User: My target is a Zn-dependent hydrolase of the glyoxylase type from Cyanobacteriota. Where does my nanobody sit on it?

Target: MKSTLSTSQSLARLSKPPRLILSEIGASAAPHHPAIYAFPPNRDTLGGTAYFIVESSASGSVNILVDCPAWNETCQAFLQQHGGVQWLFLTHRNSIGQAQTVQQIFDCNIVMQEQEAYLLPGSKVTTFHHTLTLTPQTRAIWTPGHSPGSSCLYHSGFGGVLFTGRHLLPTPQGVLSPIRIPKTFHWQRQLNSVQKLIDEFSPDTLNIICPGANLGFLRGQLALEQGYDRIKNALATQTAGEK

Starting nanobody: EVQLVESGGGLVQAGGSLRLFCAASGFTFSDSDIAWLRQAPGKRREWVADIGTDGNTLYADSVKDRFTISRDNAKNTVSLQMNSLKPEDTAIYFCARYIVPRPGTVIDSGDNQVYWGQGTQVTVSS

The predicted pose of the binder on its target:
């Protein structure tokens, strides 16, 4: 069989590698310096952005994959090169993608809020109700509204980083907001969940927002600073009578 | 039931030393990673040091070369020797137990995979 341009073009459609978005500078051979990467948008998750937290404990890697990236050779090689996946945290049902394949390859523990875990029959899933601490620096927070089990992940590094899934997203104007769609499970609960985050955090404990989609609206930025102020402003805009 | 109890905190002058202890029970101590974290008023809880099952250690840059973490598996204790203390080290210090996931293990569902002690106050006067 002679190779064709169609075959070469199919093979050449490999995804771009993840981009480093946060790291501590000057860390060489220092294993306990977290780094955070963002993956290109994933069609299997409706254009979602997955994140990868690379972190070591004294006993080895404690890497957390937040939502599923597009599954391809580039993604798999990257994850293997950085110590594999120990935790796969799924923010909500539309972020599942190829989670079962990820678990099959890395033997990771999948974490998902209990009301959505039924969508992964036969998988090893660690569930939670309100919260779950994964590492001393990392915890899950239930923020229902977009879906019944919609959740955020918090990492205490970098002044506090919140991975919001689709609970909070950039608008076309680049502003962080809860976004109501026809498939929103419960809009008032989504707004209540934003208030919960305002009550949970402060400017000193929440610096960075990593949204689970719509990063294209950020015009080359991959995360949002001043995270606490942004979630406060997001709720204030909604309670001003917006639909 | 998993229990962690911190002790050894107190008031010390800048440049001084303290040794903190974490006494552990209710789990297989030799299979757990133990971390020290600290929290100053109005600040986030931050990681300080970590000691693994094989005795390997890690330190935050802010405390490296001043703090030493060690474990005594016979006594089920972890200690944190803190030297050359600065006012910015003032905080409540917590020890935490956690398990690094390994191939073939199933982590039980629950509210937390990390267990915390109650904390011990360290105050460094200028």
């Amino acid at each position: 069989m002679k190779s064709t341009l169609s075959t070469s073009q199919s093979l050449a459609r490999l995804s771009k590698p993840p981009r480093l978005i946060l790291s501590e500078i000057g860390a060489s051979a220092a294993p306990h310096h977290p780094a955070i990467y963002a993956f290109p948008p994933n069609r299997d998750t409706l254009g979602g952005t997955a994140y990868f937290i690379v972190e070591s404990s004294a006993s080895g890697s404690v890497n957390i994959l937040v939502d599923c990236p597009a599954w391809n050779e580039t993604c798999q090689a990257f994850l293997q090169q950085h110590g594999g996946v120990q935790w796969l945290f799924l923010t909500h049902r539309n972020s599942i993608g190829q989670a079962q394949t990820v678990q099959q390859i890395f033997d990771c523990n999948i974490v998902m809020q209990e009301q959505e875990a039924y969508l992964l029959p036969g998988s090893k899933v660690t569930t939670f109700h309100h919260t779950l601490t994964l590492t001393p620096q990392t915890r899950a927070i239930w923020t229902p509204g977009h879906s019944p089990g919609s959740s955020c992940l918090y990492h205490s590094g970098f002044g506090g980083v919140l991975f919001t899934g689709r609970h909070l997203l950039p608008t076309p104007q680049g502003v962080l907001s809860p976004i109501r769609i026809p498939k929103t499970f419960h809009w008032q609960r989504q707004l209540n969940s934003v208030q919960k985050l305002i009550d949970e955090f402060s400017p000193d404990t929440l610096n960075i927002i990593c949204p689970g989609a719509n990063l294209g609206f950020l015009r080359g930025q991959l995360a949002l600073e001043q995270g606490y102020d942004r979630i406060k402003n997001a709720l204030a805009t909604q309670t001003a009578g917006e639909k | 039931e998993v229990q962690l109890v911190e002790s050894g905190g107190g008031l010390v002058q800048a440049g001084g030393s303290l040794r903190l202890f974490c006494a552990a029970s209710g789990f297989t101590f030799s299979d757990s990673d133990i971390a020290w974290l600290r929290q100053a008023p109005g600040k986030r809880r931050e990681w300080v040091a970590d000691i693994g099952t094989d005795g390997n250690t890690l330190y935050a840059d802010s405390v490296k070369d001043r703090f030493t973490i060690s474990r005594d598996n016979a006594k089920n204790t972890v200690s944190l020797q803190m030297n050359s203390l600065k006012p910015e080290d003032t905080a409540i210090y917590f020890c935490a137990r956690y398990i690094v996931p390994r191939p073939g293990t199933v982590i039980d569902s629950g509210d937390n995979q990390v267990y915390w002690g109650q904390g011990t106050q360290v105050t460094v006067s200028s």

Model: It covers a patch of strands and their flanking loops. Numbering each chain sequentially, CDR3 lies across target W87 and the stretch from T126 to P136, while CDR1 and CDR2 meet the target's S57 to S59 loop. All structures and outcomes here are computed from models of the interface, not measured.

User: What does T53N+L58N do in the first round?

Model: It scores far below the starting design, our baseline. In CDR2, T53 only grazes target S59, whereas L58 rests against target P31, S57 and A58. The variant cannot be placed reliably. Losing leucine's nonpolar surface may matter, but neither edit is isolated.

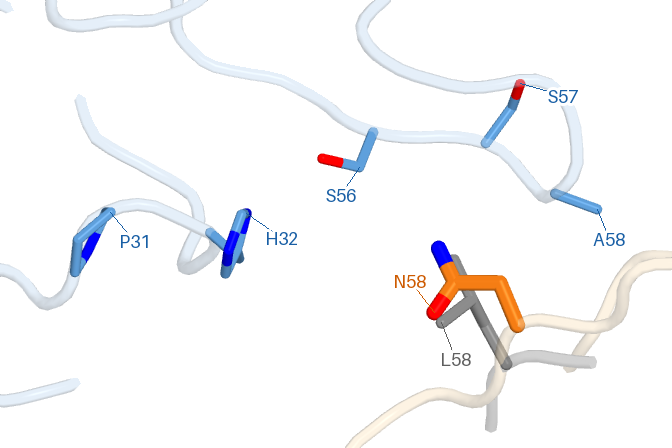
L58N beside target P31, H32 and S56 to A58, with the old side chain gray, the new orange and target residues blue. Each close-up shows one of several predicted models, with close polar atoms joined by dashes; the text follows the consensus of the predictions, so the two can differ.

User: And P101V+G110L, in CDR3?

Model: This pair is predicted to be severely damaging. Binder P101 lies against target W87, and G110 shares a backbone hydrogen bond with target T127. No dependable pose emerges afterward. Proline's rigidity or glycine's freedom may help shape the loop.

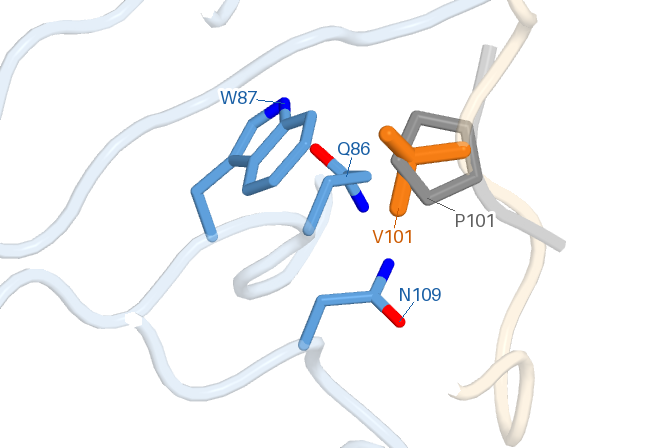
P101V near target Q86, W87 and N109.

User: What about Y98W?

Model: It is predicted to be tolerated, without benefit. The larger CDR3 ring keeps target S57 and P136 and adds V62 and T135. However, binder N112 and Q113 lose hydrogen bonds to target T133, which may cancel the gain.

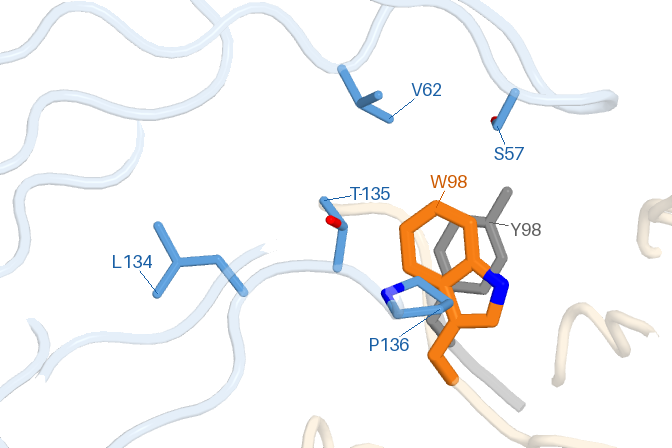
Y98W among target S57, V62, T135 and P136.

User: How does V100P fare?

Model: It scores level with the baseline. This CDR3 position gives up target V62 and only brushes S57 and S59. Binder Y98 picks up target V62 and T135 while leaving S57, and binder S109 loses some contact with target T127, suggesting an even trade.

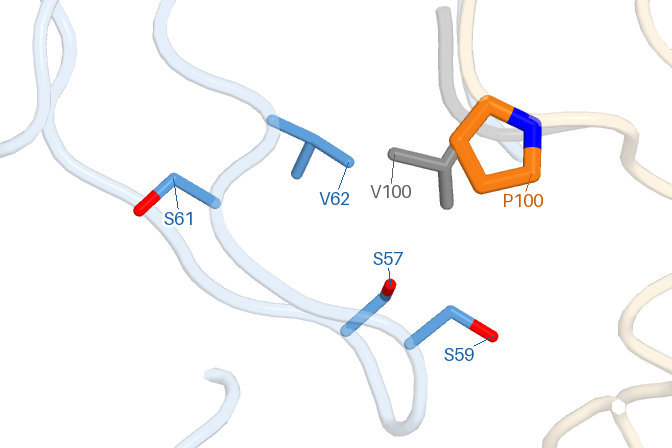
V100P beside target S57, S59 and V62.

User: What happens with L58Y?

Model: It is expected to reduce affinity sharply. Leucine's fit against target P31, S57 and A58 gives way to an uncertain placement of the nanobody. A broad, rigid ring may not suit that space.

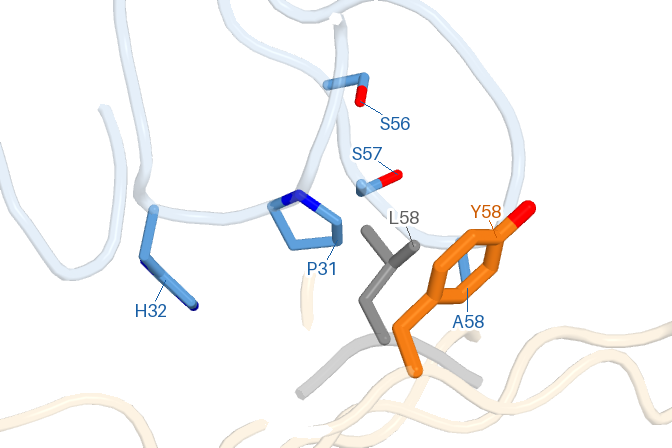
L58Y near target P31, H32, S57 and A58.

User: And N56S, also in CDR2?

Model: Predicted binding is essentially unchanged. The smaller serine settles against target A58, which asparagine hardly reaches, and binder R102 gains a hydrogen bond to the target S59 backbone. The starting design remains the baseline.

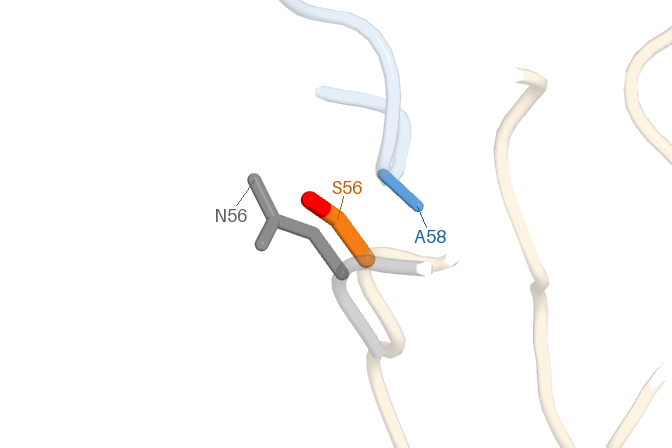
N56S next to target A58.

User: What does V106W do?

Model: It is predicted to boost binding and joins the baseline. Valine at this CDR3 position contacts target K124, while tryptophan spans both K124 and V125. The wider coverage plausibly outweighs a lost hydrogen bond between binder N112 and target T133.

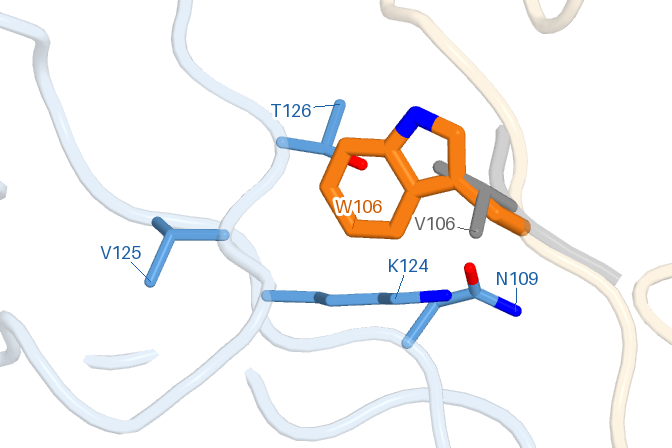
V106W beside target N109 and K124 to T126.

User: How about G52A+V100I?

Model: That scores below the baseline. Alanine brings CDR2 against target A58 and S59, which glycine only skims, and isoleucine keeps target V62 while adding Q86. These added contacts do not explain the decline.

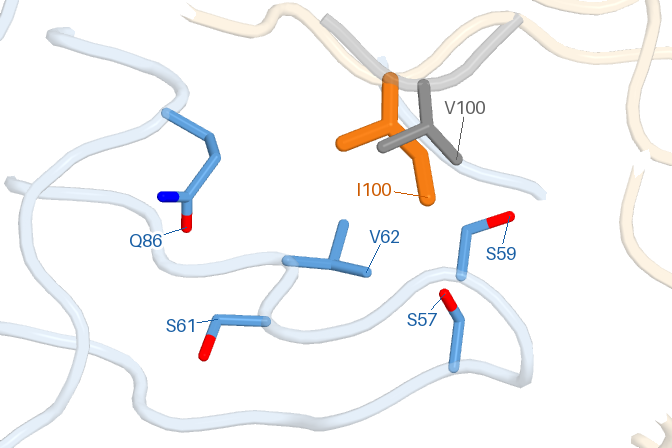
V100I near target S59, V62 and Q86.

User: What if Y98W+V100P come together?

Model: Together they are predicted to diminish binding, although each is neutral in the starting design. Binder W98 keeps target P136, P100 leaves target V62, and the nanobody shifts. Binder L37 loses target P136, R44 its hydrogen bond to target S156, and W106 its contact with target K124. Neighboring edits may together reshape the loop more than either does alone.

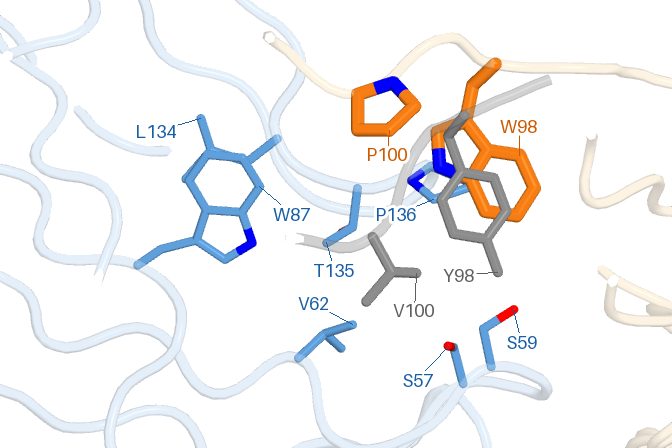
Y98W+V100P among target V62, W87, L134 and P136.

User: And L58T+Y98T?

Model: A large drop in affinity is expected. In the baseline, L58 touches target P31, H32, S57 and A58, and Y98 leans on target P136. The variant has no trustworthy pose. Threonine may be too short to fill one or both places.

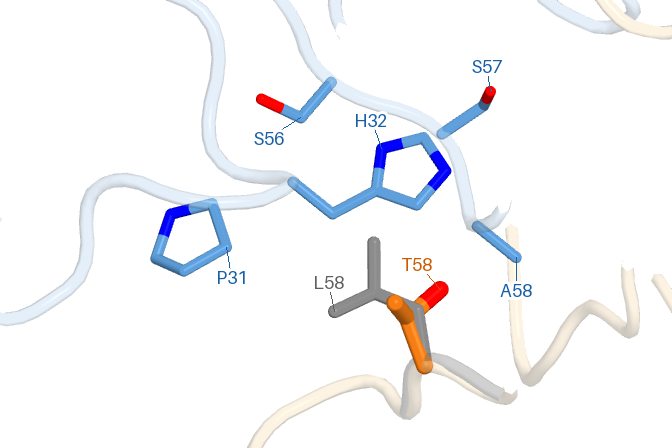
L58T overlaid on the baseline pose, near target P31, H32, S57 and A58.

User: What comes of I51H+R102E?

Model: It scores far below the baseline. Binder position 51 hardly reaches target A58 either way, and position 102 loses only glancing contact with target S59 and D107. The contacts explain little. Histidine might disturb the nanobody's core, or glutamate might be repelled by target D107.

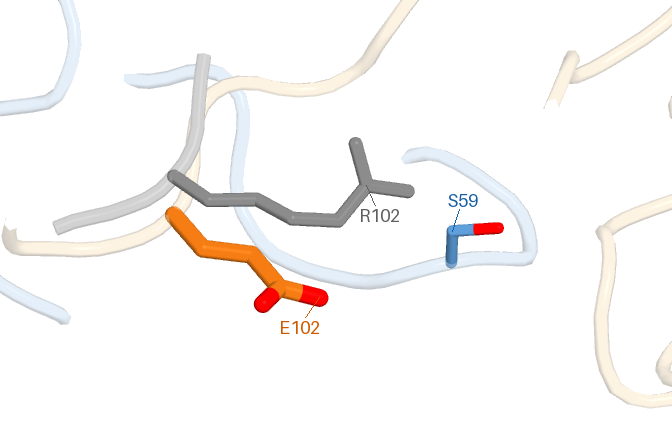
R102E near target S59.

User: What about Y98F+V100P+W106V+V114I?

Model: This set is predicted to be damaging. Binder F98 adds target V62 and T135, P100 trades target V62 for S59, and I114 keeps valine's partners. Reverting to V106 gives up target V125, which fits the earlier result at that position, though the other edits may contribute.

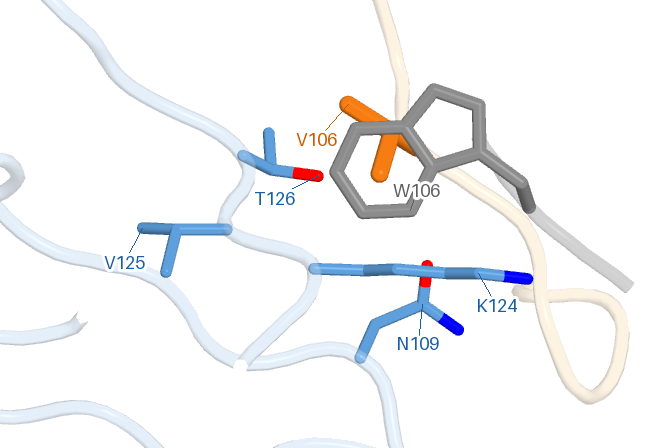
W106V beside target N109 and K124 to T126.

User: How does I107F+Q113N do?

Model: It is expected to enhance affinity greatly, and both edits enter the baseline. Binder F107 keeps the backbone hydrogen bond to target T126 and sets its ring against target W87 and N109. Where the previous baseline's Q113 only skims target L132 and T133, N113 contacts target W87 and L134 and hydrogen-bonds with T133 and the L134 backbone. Binder N112 also regains its bond to target T133. The shorter amide may let CDR3 lie closer to the strand, but the two edits' contributions cannot be separated.

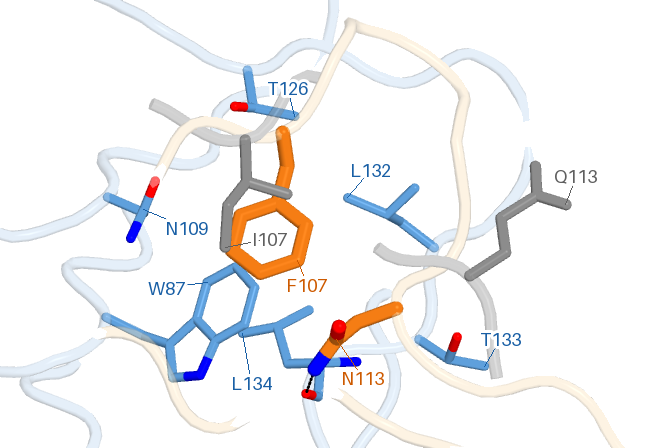
I107F+Q113N among target W87, N109, T126, T133 and L134.

User: And D50E+V114A?

Model: The pair is predicted to be tolerated, and the baseline stays. In CDR2, the longer glutamate retains target A58 and adds a hydrogen bond to H32. Alanine keeps target T135 and P136 and the backbone bond to T133, but no longer rests against that residue. Gain and loss may balance.

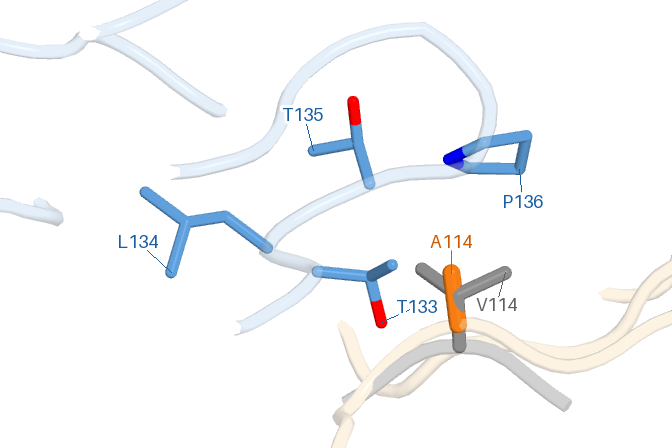
V114A beside target T133 to P136.

User: What does L58R+Y98W+D108E+D111V do?

Model: It is predicted to be advantageous and becomes the baseline. Binder R58 leaves target H32, keeps S57 and A58, and hydrogen-bonds to the target S56 backbone. Its long, flexible stem may replace leucine in a way asparagine, threonine and tyrosine cannot. Binder W98 adds target V62 and T135, while positions 108 and 111 still only brush target T126 and L132, respectively. Binder D33 and W47 lose some contacts. No single edit can take the credit.

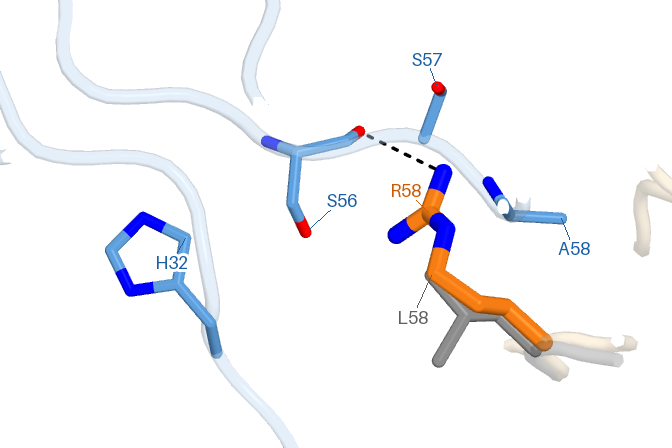
L58R near target H32 and S56 to A58.

User: Which design is best overall?

Model: The one carrying L58R+Y98W+V106W+I107F+D108E+D111V+Q113N. It scores far above the start, with a confidently predicted interface.

Final nanobody: EVQLVESGGGLVQAGGSLRLFCAASGFTFSDSDIAWLRQAPGKRREWVADIGTDGNTRYADSVKDRFTISRDNAKNTVSLQMNSLKPEDTAIYFCARWIVPRPGTWFESGVNNVYWGQGTQVTVSS

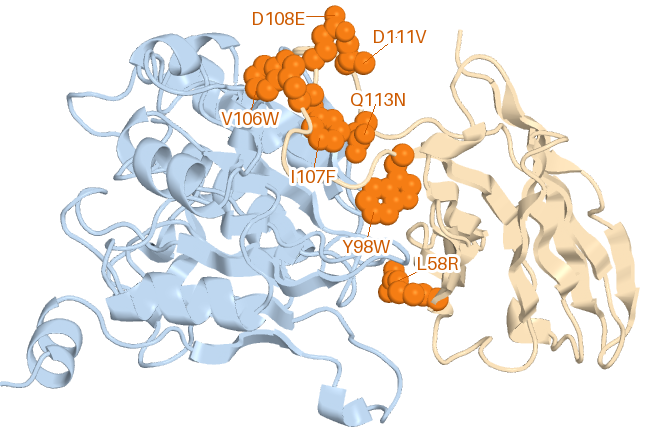
The final complex, with the target pale blue, the binder pale orange and side chains that differ from the start as orange spheres.

User: So what does this target want from a binder?

Model: The predictions favor a CDR3 that combines aromatic packing with hydrogen bonds along the target's strands. Binder W106 over target K124 and V125 is the clearest single gain, and F107 with N113, facing target W87 and T133 to L134, gives the largest step. They also favor keeping binder S109 and G110 against target T127, P101 against target W87, and an aromatic residue at 98 against target P136.

At binder position 58, the favored designs carry leucine or arginine. Avoid tyrosine there and, less certainly, short polar residues. The predictions also discourage Y98W+V100P, G52A+V100I, P101V+G110L and I51H+R102E. Extra contacts around the target's S57 to S59 loop are not enough by themselves to improve predicted binding.